# Fitting a minibinder to an MPN domain-containing protein

The surface this binder covers on its target, an MPN domain-containing protein, consists of two helices and an adjoining loop. It mixes charged side chains with nonpolar valine, leucine and proline.

Target sequence: MADDPKPDIEQEPKPHYAGHRQRLRERFAKAGADGIADYELLELVLFRAIPRRDVKPLAKTLIDQYGSFGAVIAADPARLAETEGVSENVISEFKIVQAAALKLSQAKIMDRPALSSWAALIDYCNASMAYNDTEQFRILFLDRKNVLIADEVQQKGTIDHTPVYPREVVKRALELSASSFILVHNHPSGDPTPSQADIDMTRQIVESAKPLGISVHDHLVIGKGSHVSFKTLGLI

Starting 84-residue minibinder: SDPNFDPREFIRRLERLSGKDISADAMRRELLAIVEEMLRESSDRKIRAAGRVVRAFLEYADLSKEVQRLIIRKLVKLLRRVMQ

Predicted starting complex, target first:
């Protein structure tokens, strides 16, 4: 028979993930993050990378592996890729969220006095650096009123280590007309205790900057869930 | 004080250099010469510390004229403070 009467084109049952996605979006719209669990917030992000599958098992797996929504978003791409179901698209969506959060956090501290925004500055440093798998150096440049005027990541050094060159730091401070700066780096181990090398490098930077009237306001070492201040420890 | 060290003369020379329309390399050479004279003539601890740092900059860093002018301003400020 060449033609069929159209059977009732009844709606096929929607996949269970379609109704769940709509209900979750509605809860988030009404209550924001406070109304949903960390894995549910992660589901919302995964929806954008995985359009046709139930993402709840993957979201719960990632929260279990990393401990929190923030830890998943901040995780190293290579480590994330080891989990089944985490494609390059998933990683890209996670890194977009991380970038957005860092830009919002940075906006809270840029062009403001560091002393009046110190807690926000620490939160920003933790968010941007605590879960890096390699050591990274960041410099926060301040003007004479201690207003944060620039935030710069140092370029990777040689294969042996990532050296910080005191004269290059001071040269950049001069170019920006900074009167002081805050050194920030992370320890991938998670232990924020300064090493002797950290102490020696910091002293070299102070010695290079001070005669030119530029001060090192502090040096922060970022661990996992903790930080140490050189100023608080009396190391500067 | 150092009777043979005249901060006013160095300030005049630094300010004159800052205003010259010359290459970055030419400015670097003149600034280095001034800094080496400052180091020979001054016993002031702050002037000597700044001079050593600036000499190291001029010997090792590729400095634009703009950065060299900023260094000159820092040196002039220091020299003025020493004069009180």
């Amino acid at each position: 028979m060449a033609d069929d009467p159209k059977p009732d084109i009844e709606q096929e049952p929607k996949p269970h993930y379609a109704g769940h996605r709509q209900r979750l979006r509605e809860r988030f719209a009404k209550a924001g993050a406070d109304g949903i669990a960390d894995y549910e917030l992660l589901e919302l992000v995964l929806f954008r990378a995985i359009p046709r599958r139930d993402v709840k098992p993957l979201a719960k797996t990632l929260i279990d592996q990393y401990g929190s929504f923030g830890a998943v978003i901040a995780a190293d791409p290579a480590r994330l890729a080891e989990t089944e179901g985490v494609s390059e698209n998933v990683i890209s969506e996670f890194k977009i969220v991380q970038a957005a959060a860092l830009k919002l956090s940075q906006a809270k501290i840029m062009d403001r006095p560091a002393l009046s925004s110190w807690a926000a500055l620490i939160d920003y440093c933790n968010a941007s650096m605590a879960y890096n798998d390699t050591e990274q150096f960041r410099i926060l440049f301040l003007d004479r009123k201690n207003v944060l005027i620039a935030d710069e990541v140092q370029q990777k050094g040689t294969i042996d280590h990532t050296p910080v060159y005191p004269r290059e730091v001071v040269k950049r401070a001069l170019e920006l007309s900074a009167s002081s700066f805050i050194l920030v780096h992370n320890h991938p181990s998670g232990d924020p205790t300064p090493s002797q090398a950290d102490i020696d490098m910091t002293r070299q930077i102070v010695e290079s900057a001070k005669p030119l009237g530029i001060s090192v306001h502090d040096h922060l070492v970022i661990g996992k869930g903790s930080h140490v201040s050189f100023k608080t420890l009396g190391l500067i | 004080s150092d009777p043979n060290f005249d901060p006013r003369e160095f300030i005049r020379r630094l300010e004159r250099l800052s205003g010259k329309d010359i290459s970055a390399d030419a400015m670097r050479r003149e600034l280095l010469a001034i800094v080496e004279e400052m180091l020979r003539e001054s016993s002031d601890r702050k002037i000597r510390a700044a001079g050593r740092v600036v000499r190291a900059f001029l010997e090792y860093a590729d400095l634009s004229k703009e950065v060299q002018r900023l260094i000159i301003r820092k040196l002039v400020k220091l020299l003025r403070r020493v004069m009180q």

Binder helix 3 lies against target R167, V170, K171, S208, P211 and L212. The following loop meets target K171, and helix 4 covers target L174, E175 and L212. Throughout, residues numbered above 84 are the target's, and all edits are in the binder.

Every structure and outcome here is a model's prediction, and none comes from an experiment. Each mutant is made from and compared with the reference, meaning the best design so far.

## A50->R

Binder A50, in helix 3, rests on target P211. Is A50->R something I'd regret ordering?

Prediction: Probably; binding gets far worse. The model finds no reliable placement for this mutant. A long, charged arginine likely cannot fit where a methyl group meets the proline ring.

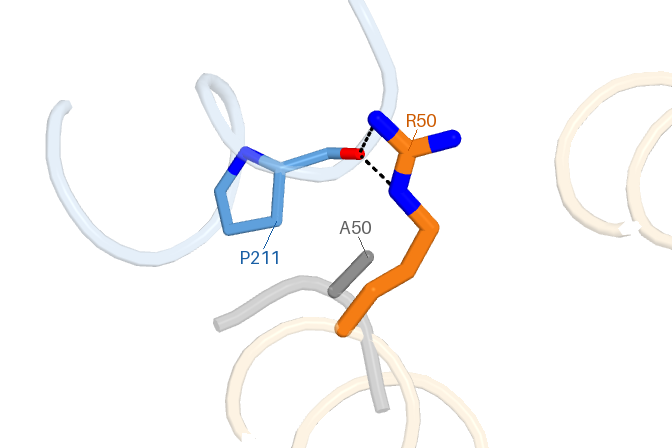
A50->R beside target P211, with the old side chain in gray, the new one in orange and target residues in blue. Each close-up shows one of several predicted models, with close polar atoms joined by dashes; the discussion ignores those that don't recur across predictions.

## A50->Q + F57->R

Binder A50 touches target P211, while F57, further along helix 3, contacts R167, V170, K171 and L212. Is this mutant's binding stronger or weaker?

Prediction: Much weaker, with no dependable docking. Glutamine may crowd the proline, and arginine brings positive charge toward two basic target residues. Either could be responsible.

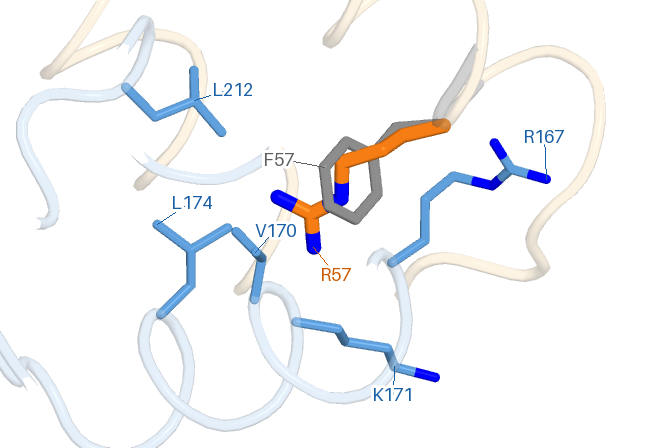
F57->R laid onto the reference pose, with target R167, V170, K171, L174 and L212.

## V54->Y + F57->I

Binder V54, in helix 3, grazes target L212, and F57 spans R167, V170, K171 and L212. Would you expect this pair to help the binder engage?

Prediction: No, it should hinder engagement severely. No convincing complex emerges. Tyrosine may be too bulky, or isoleucine's branch near the backbone may fit poorly, but the effects cannot be separated.

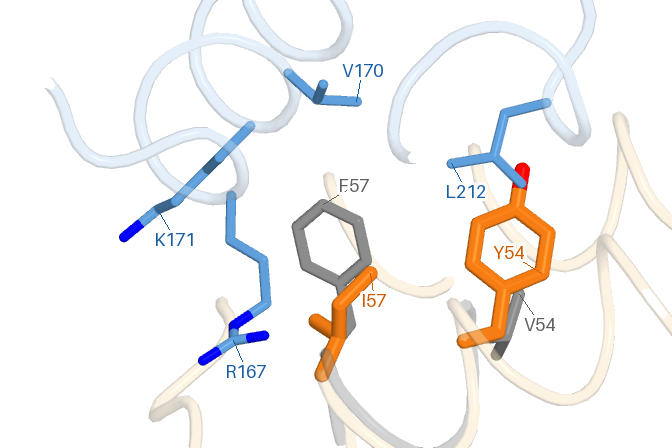
V54->Y + F57->I laid onto the reference pose, with target R167, V170, K171 and L212.

## A56->D

Binder A56, in helix 3, only just reaches target R167. What's the binding verdict on A56->D?

Prediction: Favorable: stronger binding. D56 lies against R167 and forms a salt bridge with it. Pairing a carboxylate with arginine's positive charge plausibly explains the gain, and this mutant becomes the reference.

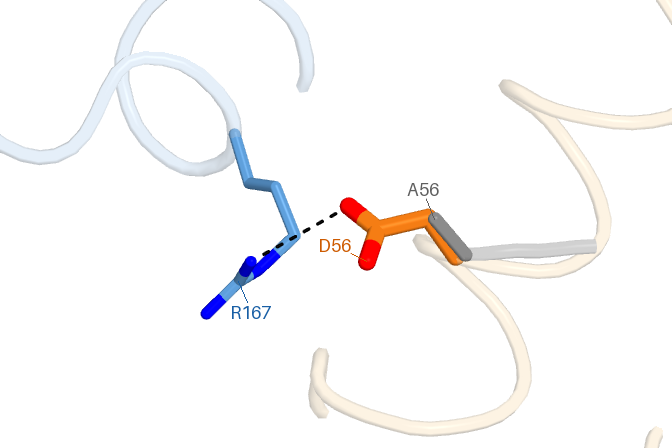
A56->D beside target R167.

## Y60->N + L70->I

Binder Y60 leans on target R167 from the end of helix 3, and L70, in helix 4, brushes L174. Does this pair leave binding intact?

Prediction: Yes, and it improves it greatly. N60 keeps the R167 contact, I70 settles against L174, and binder F57 now reaches L174 too. Better nonpolar packing may contribute, though neither edit can be credited alone. Both join D56 in the reference.

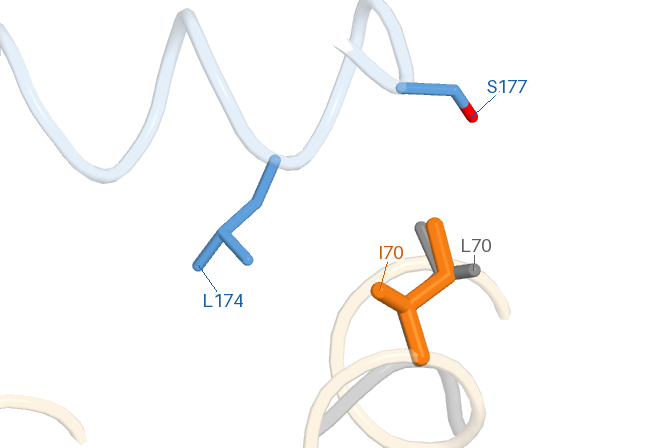
L70->I with target L174 and S177.

## N60->W + V67->R

Binder N60 contacts target R167, and V67, in helix 4, sits on L174 and E175. Would I regret ordering this pair?

Prediction: Probably; binding gets much worse. W60 touches R167, E168 and K171, while R67 meets L174 and I214 and hydrogen-bonds to the backbone of A178 and L212. However, the binder shifts, breaking its A49 contact with P211 and its D62 backbone hydrogen bond to K171. Accommodating the larger side chains seems to cost more than it returns.

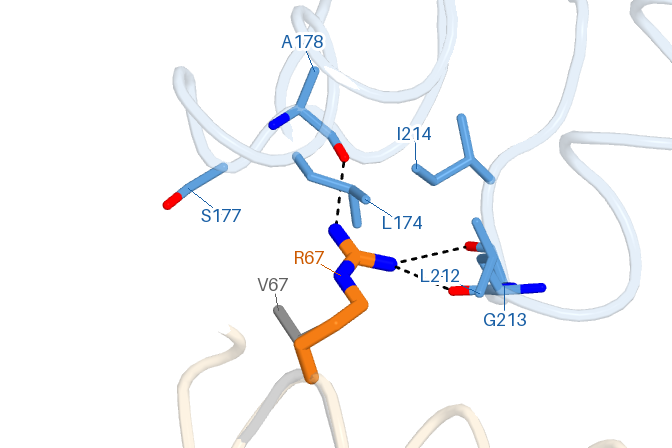
V67->R with target L174, A178, L212 and I214, the reference binder laid onto the new pose.

## V53->F

Binder V53, in helix 3, nestles among target S208, P211 and L212. Which word fits this mutant's binding: stronger or weaker?

Prediction: Weaker, by a wide margin. F53 retains S208 and P211 but loses L212. The site appears sized for a compact side chain, so a larger hydrophobic group fits it less well.

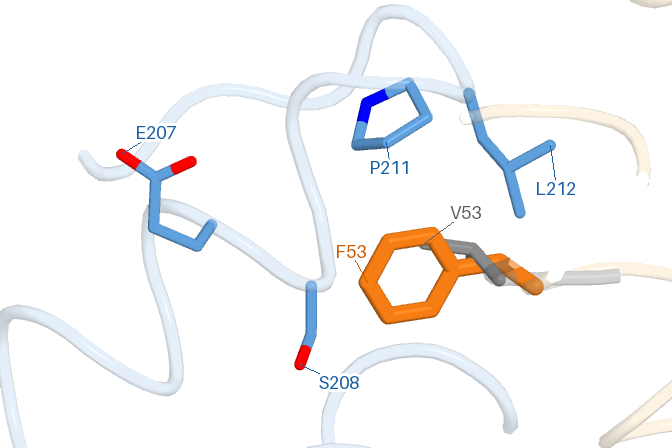
V53->F with target E207, S208, P211 and L212.

## F57->L + I70->V

Binder F57 now covers target R167, V170, K171 and L174, and I70 also contacts L174. Would you expect these edits to help engagement?

Prediction: Yes, they should help. L57 keeps R167 and K171, V70 only skims L174, and binder A61 gains contact with R167. Smaller side chains may let the binder seat more comfortably, but the contacts do not clearly explain the gain. Both edits enter the reference.

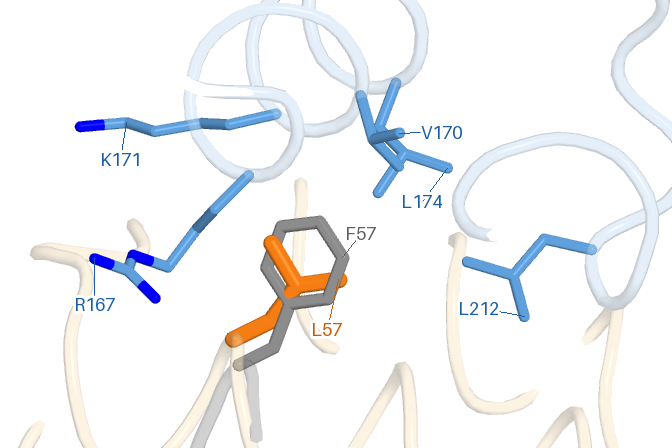
F57->L with target R167, V170, K171, L174 and L212.

## L57->R

Binder L57 lies against target R167 and K171. What's the verdict on arginine here?

Prediction: Unfavorable: far weaker binding, and no trustworthy bound arrangement. Leucine can lie along the hydrocarbon stems of these basic residues, whereas arginine is probably repelled by their charged tips.

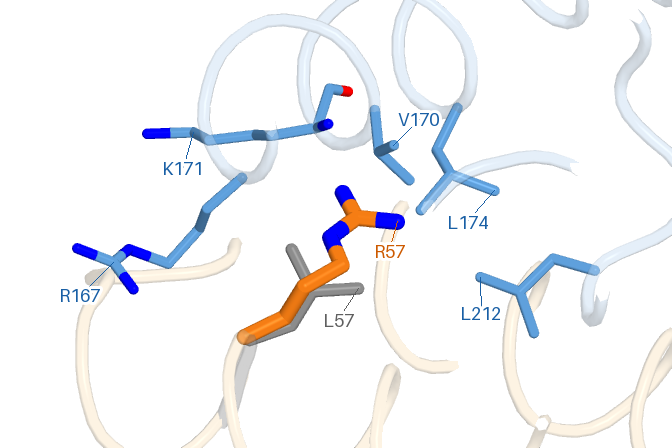
L57->R laid onto the reference pose, with target R167, V170, K171, L174 and L212.

## A61->L + K65->V

Binder A61, in the loop, touches target R167, while K65, in helix 4, has no consistent partner on the target. Does this pair leave binding intact?

Prediction: Yes, essentially untouched. L61 adds a K171 contact as binder L57 loses its own, suggesting an even trade. V65 gains no lasting contact, and the reference stands.

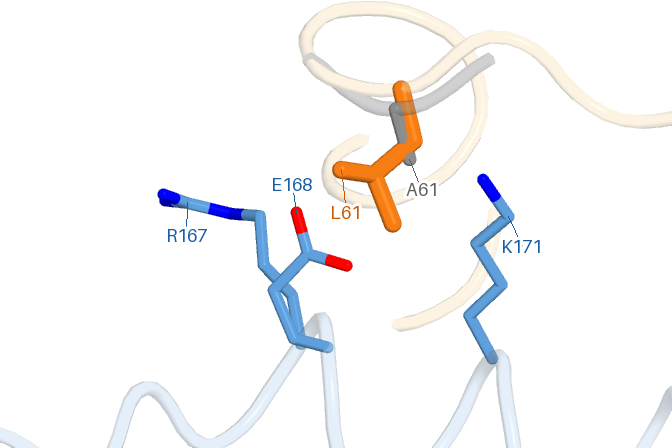
A61->L with target R167, E168 and K171.

## D56->R + V70->A

Binder D56 forms the salt bridge with target R167, and V70 lightly touches L174. Is this an order I'd regret?

Prediction: Probably; binding gets worse. R56 hardly reaches R167, A70 loses hold of the target, and binder A61 leaves R167. Replacing an attractive charge pair with like charges is a likely cause, although trimming position 70 may contribute.

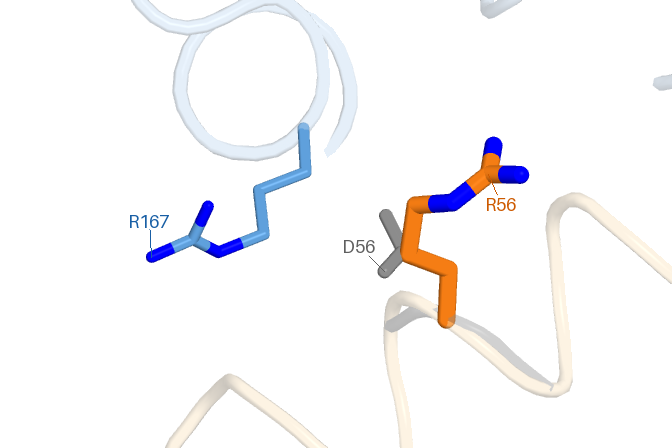
D56->R beside target R167.

## V54->A + A61->L

Binder V54 grazes target L212, and A61 rests on R167. Does binding come out stronger or weaker?

Prediction: Neither; about equal. A54 has no regular target contact, and L61 again takes over K171 from binder L57. The valine's glancing touch apparently matters little. Neither edit is kept.

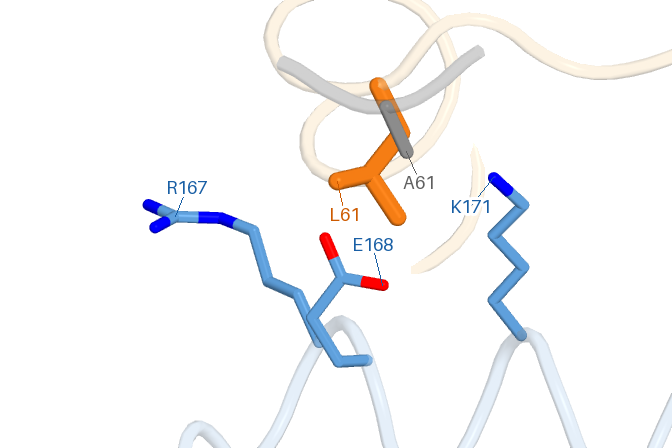
A61->L beside target R167, E168 and K171.

## A49->L + I71->W

Binder A49, in helix 3, meets target P211, and I71, in helix 4, meets L174. Should these edits help the binder engage?

Prediction: No, they should hinder it greatly. W71 stays on L174, but the binder moves and L49 lands on R167 and S208. Binder V53 loses S208 and P211, and binder R52 approaches the like-charged R167. Added bulk at either position may force the displacement.

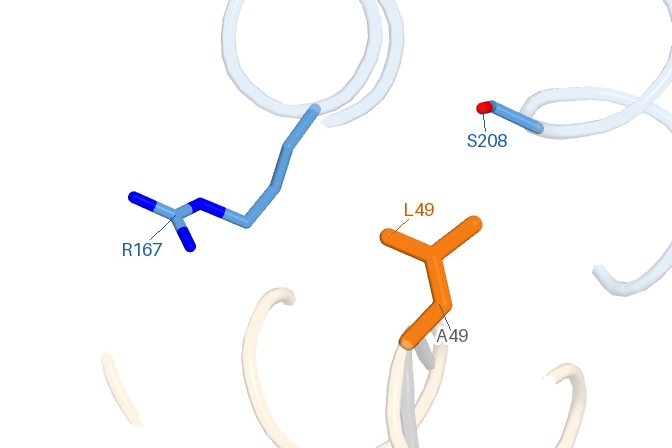
A49->L with target R167 and S208, the reference binder laid onto the new pose.

## D56->I + L57->I

Binder D56 pairs with target R167, and L57 contacts R167 and K171. What's the binding verdict on two isoleucines?

Prediction: Unfavorable: weaker binding. I56 touches R167 without a salt bridge, and I57 switches to V170. Binder V53 loses P211, A61 loses R167, and D62 loses its hydrogen bond to K171. Both the missing charge and the altered shape may matter.

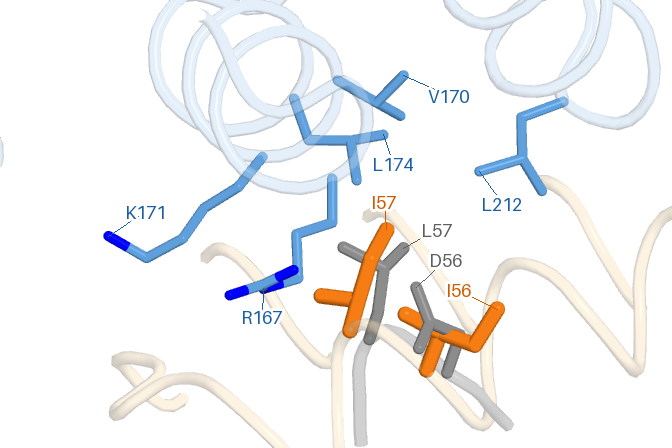
D56->I + L57->I with target R167, V170, K171, L174 and L212.

## E30->Q + A61->L

Binder E30, in helix 2, makes no sustained target contact, while A61 touches target R167. Does binding survive these edits?

Prediction: Yes, essentially unchanged. Q30 remains uninvolved, and L61 once more replaces binder L57 against K171, apparently without net benefit. The reference stays.

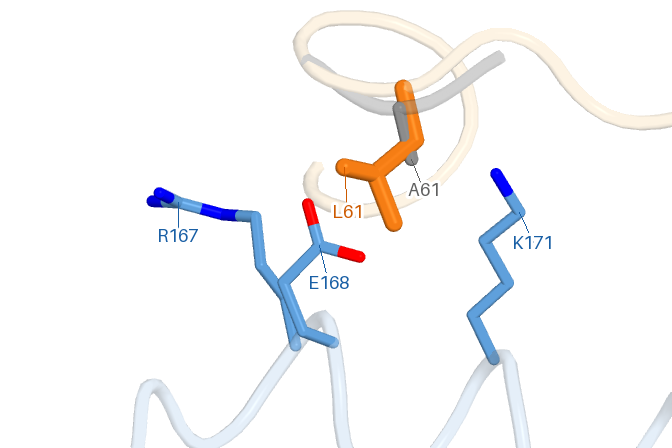
A61->L near target R167, E168 and K171.

## L57->M + V67->K

Binder L57 rests on target R167 and K171, and V67 on L174 and E175. Would I regret ordering this mutant?

Prediction: Probably; binding gets far worse. M57 moves to K171, L174 and E175, while K67 hydrogen-bonds to the E175 backbone. The binder slides, taking its A49 and A50 off P211 and bringing its R52 near target R167. The leucine, the valine or both may help hold the helices in register.

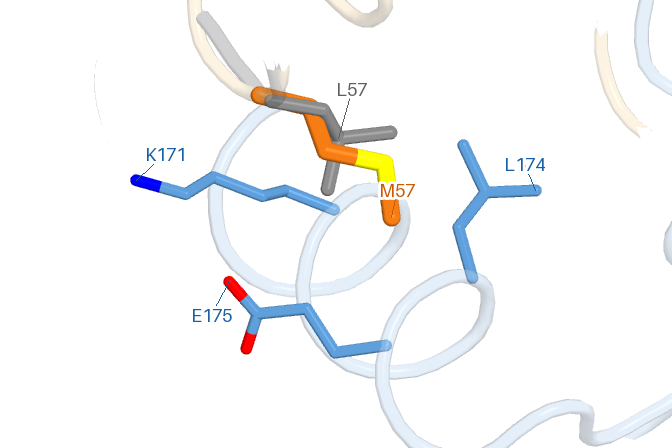
L57->M with target K171, L174 and E175, the reference binder laid onto the new pose.

## A49->Y + N60->E

Binder A49 touches target P211, and N60 touches R167. Is binding stronger or weaker with this pair?

Prediction: Much weaker. Y49 keeps P211 and hydrogen-bonds to the E207 backbone, and E60 forms a salt bridge with R167. But binder D56 loses R167, and A50 loses P211. The two acids may compete for one arginine, while tyrosine may lift its neighbor off the proline.

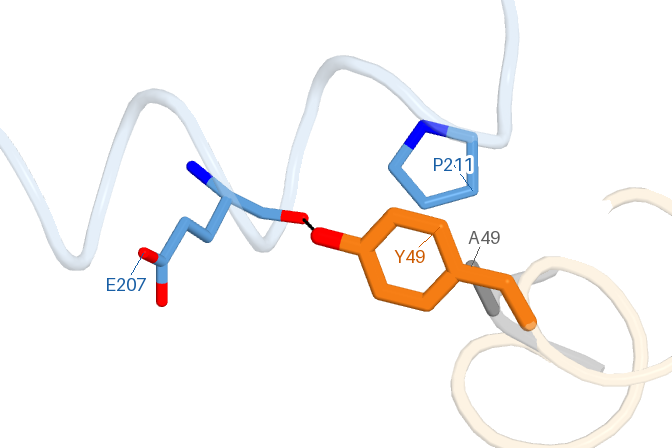
A49->Y with target E207 and P211.

## A56->D + F57->L + Y60->N + L70->V

The best design overall is the reference established by F57->L + I70->V, with position 70 reaching valine by way of isoleucine. Its interface is modelled with confidence, and its predicted binding is far better than the starting design's.

Final sequence: SDPNFDPREFIRRLERLSGKDISADAMRRELLAIVEEMLRESSDRKIRAAGRVVRDLLENADLSKEVQRVIIRKLVKLLRRVMQ

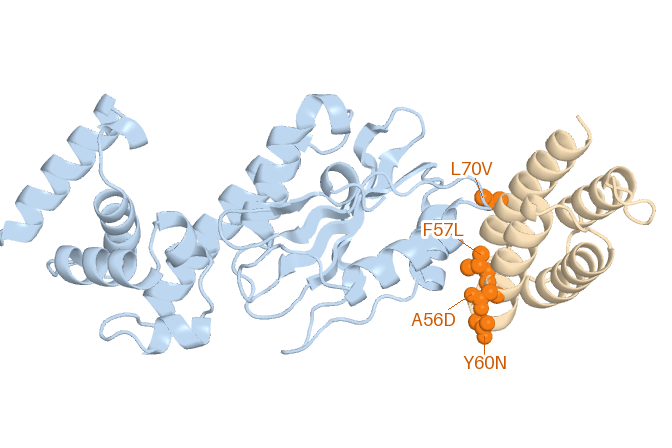
The final complex, with the target in pale blue, the binder in pale orange and side chains that differ from the start as orange spheres.

## What this target wants from a binder

Around target S208, P211 and L212, the predictions favor compact nonpolar side chains: alanine at binder positions 49 and 50 and valine at 53. Arginine at 50 and phenylalanine at 53 each do badly alone, while the case against bulk at 49 rests on paired edits.

Near target R167 and K171, they favor aspartate at binder position 56 for the salt bridge and nonpolar leucine at 57. Asparagine at 60 and the binder loop, with its D62 backbone hydrogen bond, complete this patch. L57 and N60 each arrive with another edit, so their individual value is uncertain. Position 61 accepts alanine or leucine.

Over target L174, the favored design places binder V67 and I71, with V70 at the edge. Binder K74 also contacts L174 and hydrogen-bonds to the target L212 backbone, though no mutant tests it.

The predictions argue against positive charge at binder 56 or 57 and, from paired edits, long basic side chains at 67. Above all, they disfavor new contacts gained by displacing the binder or breaking its existing salt bridge.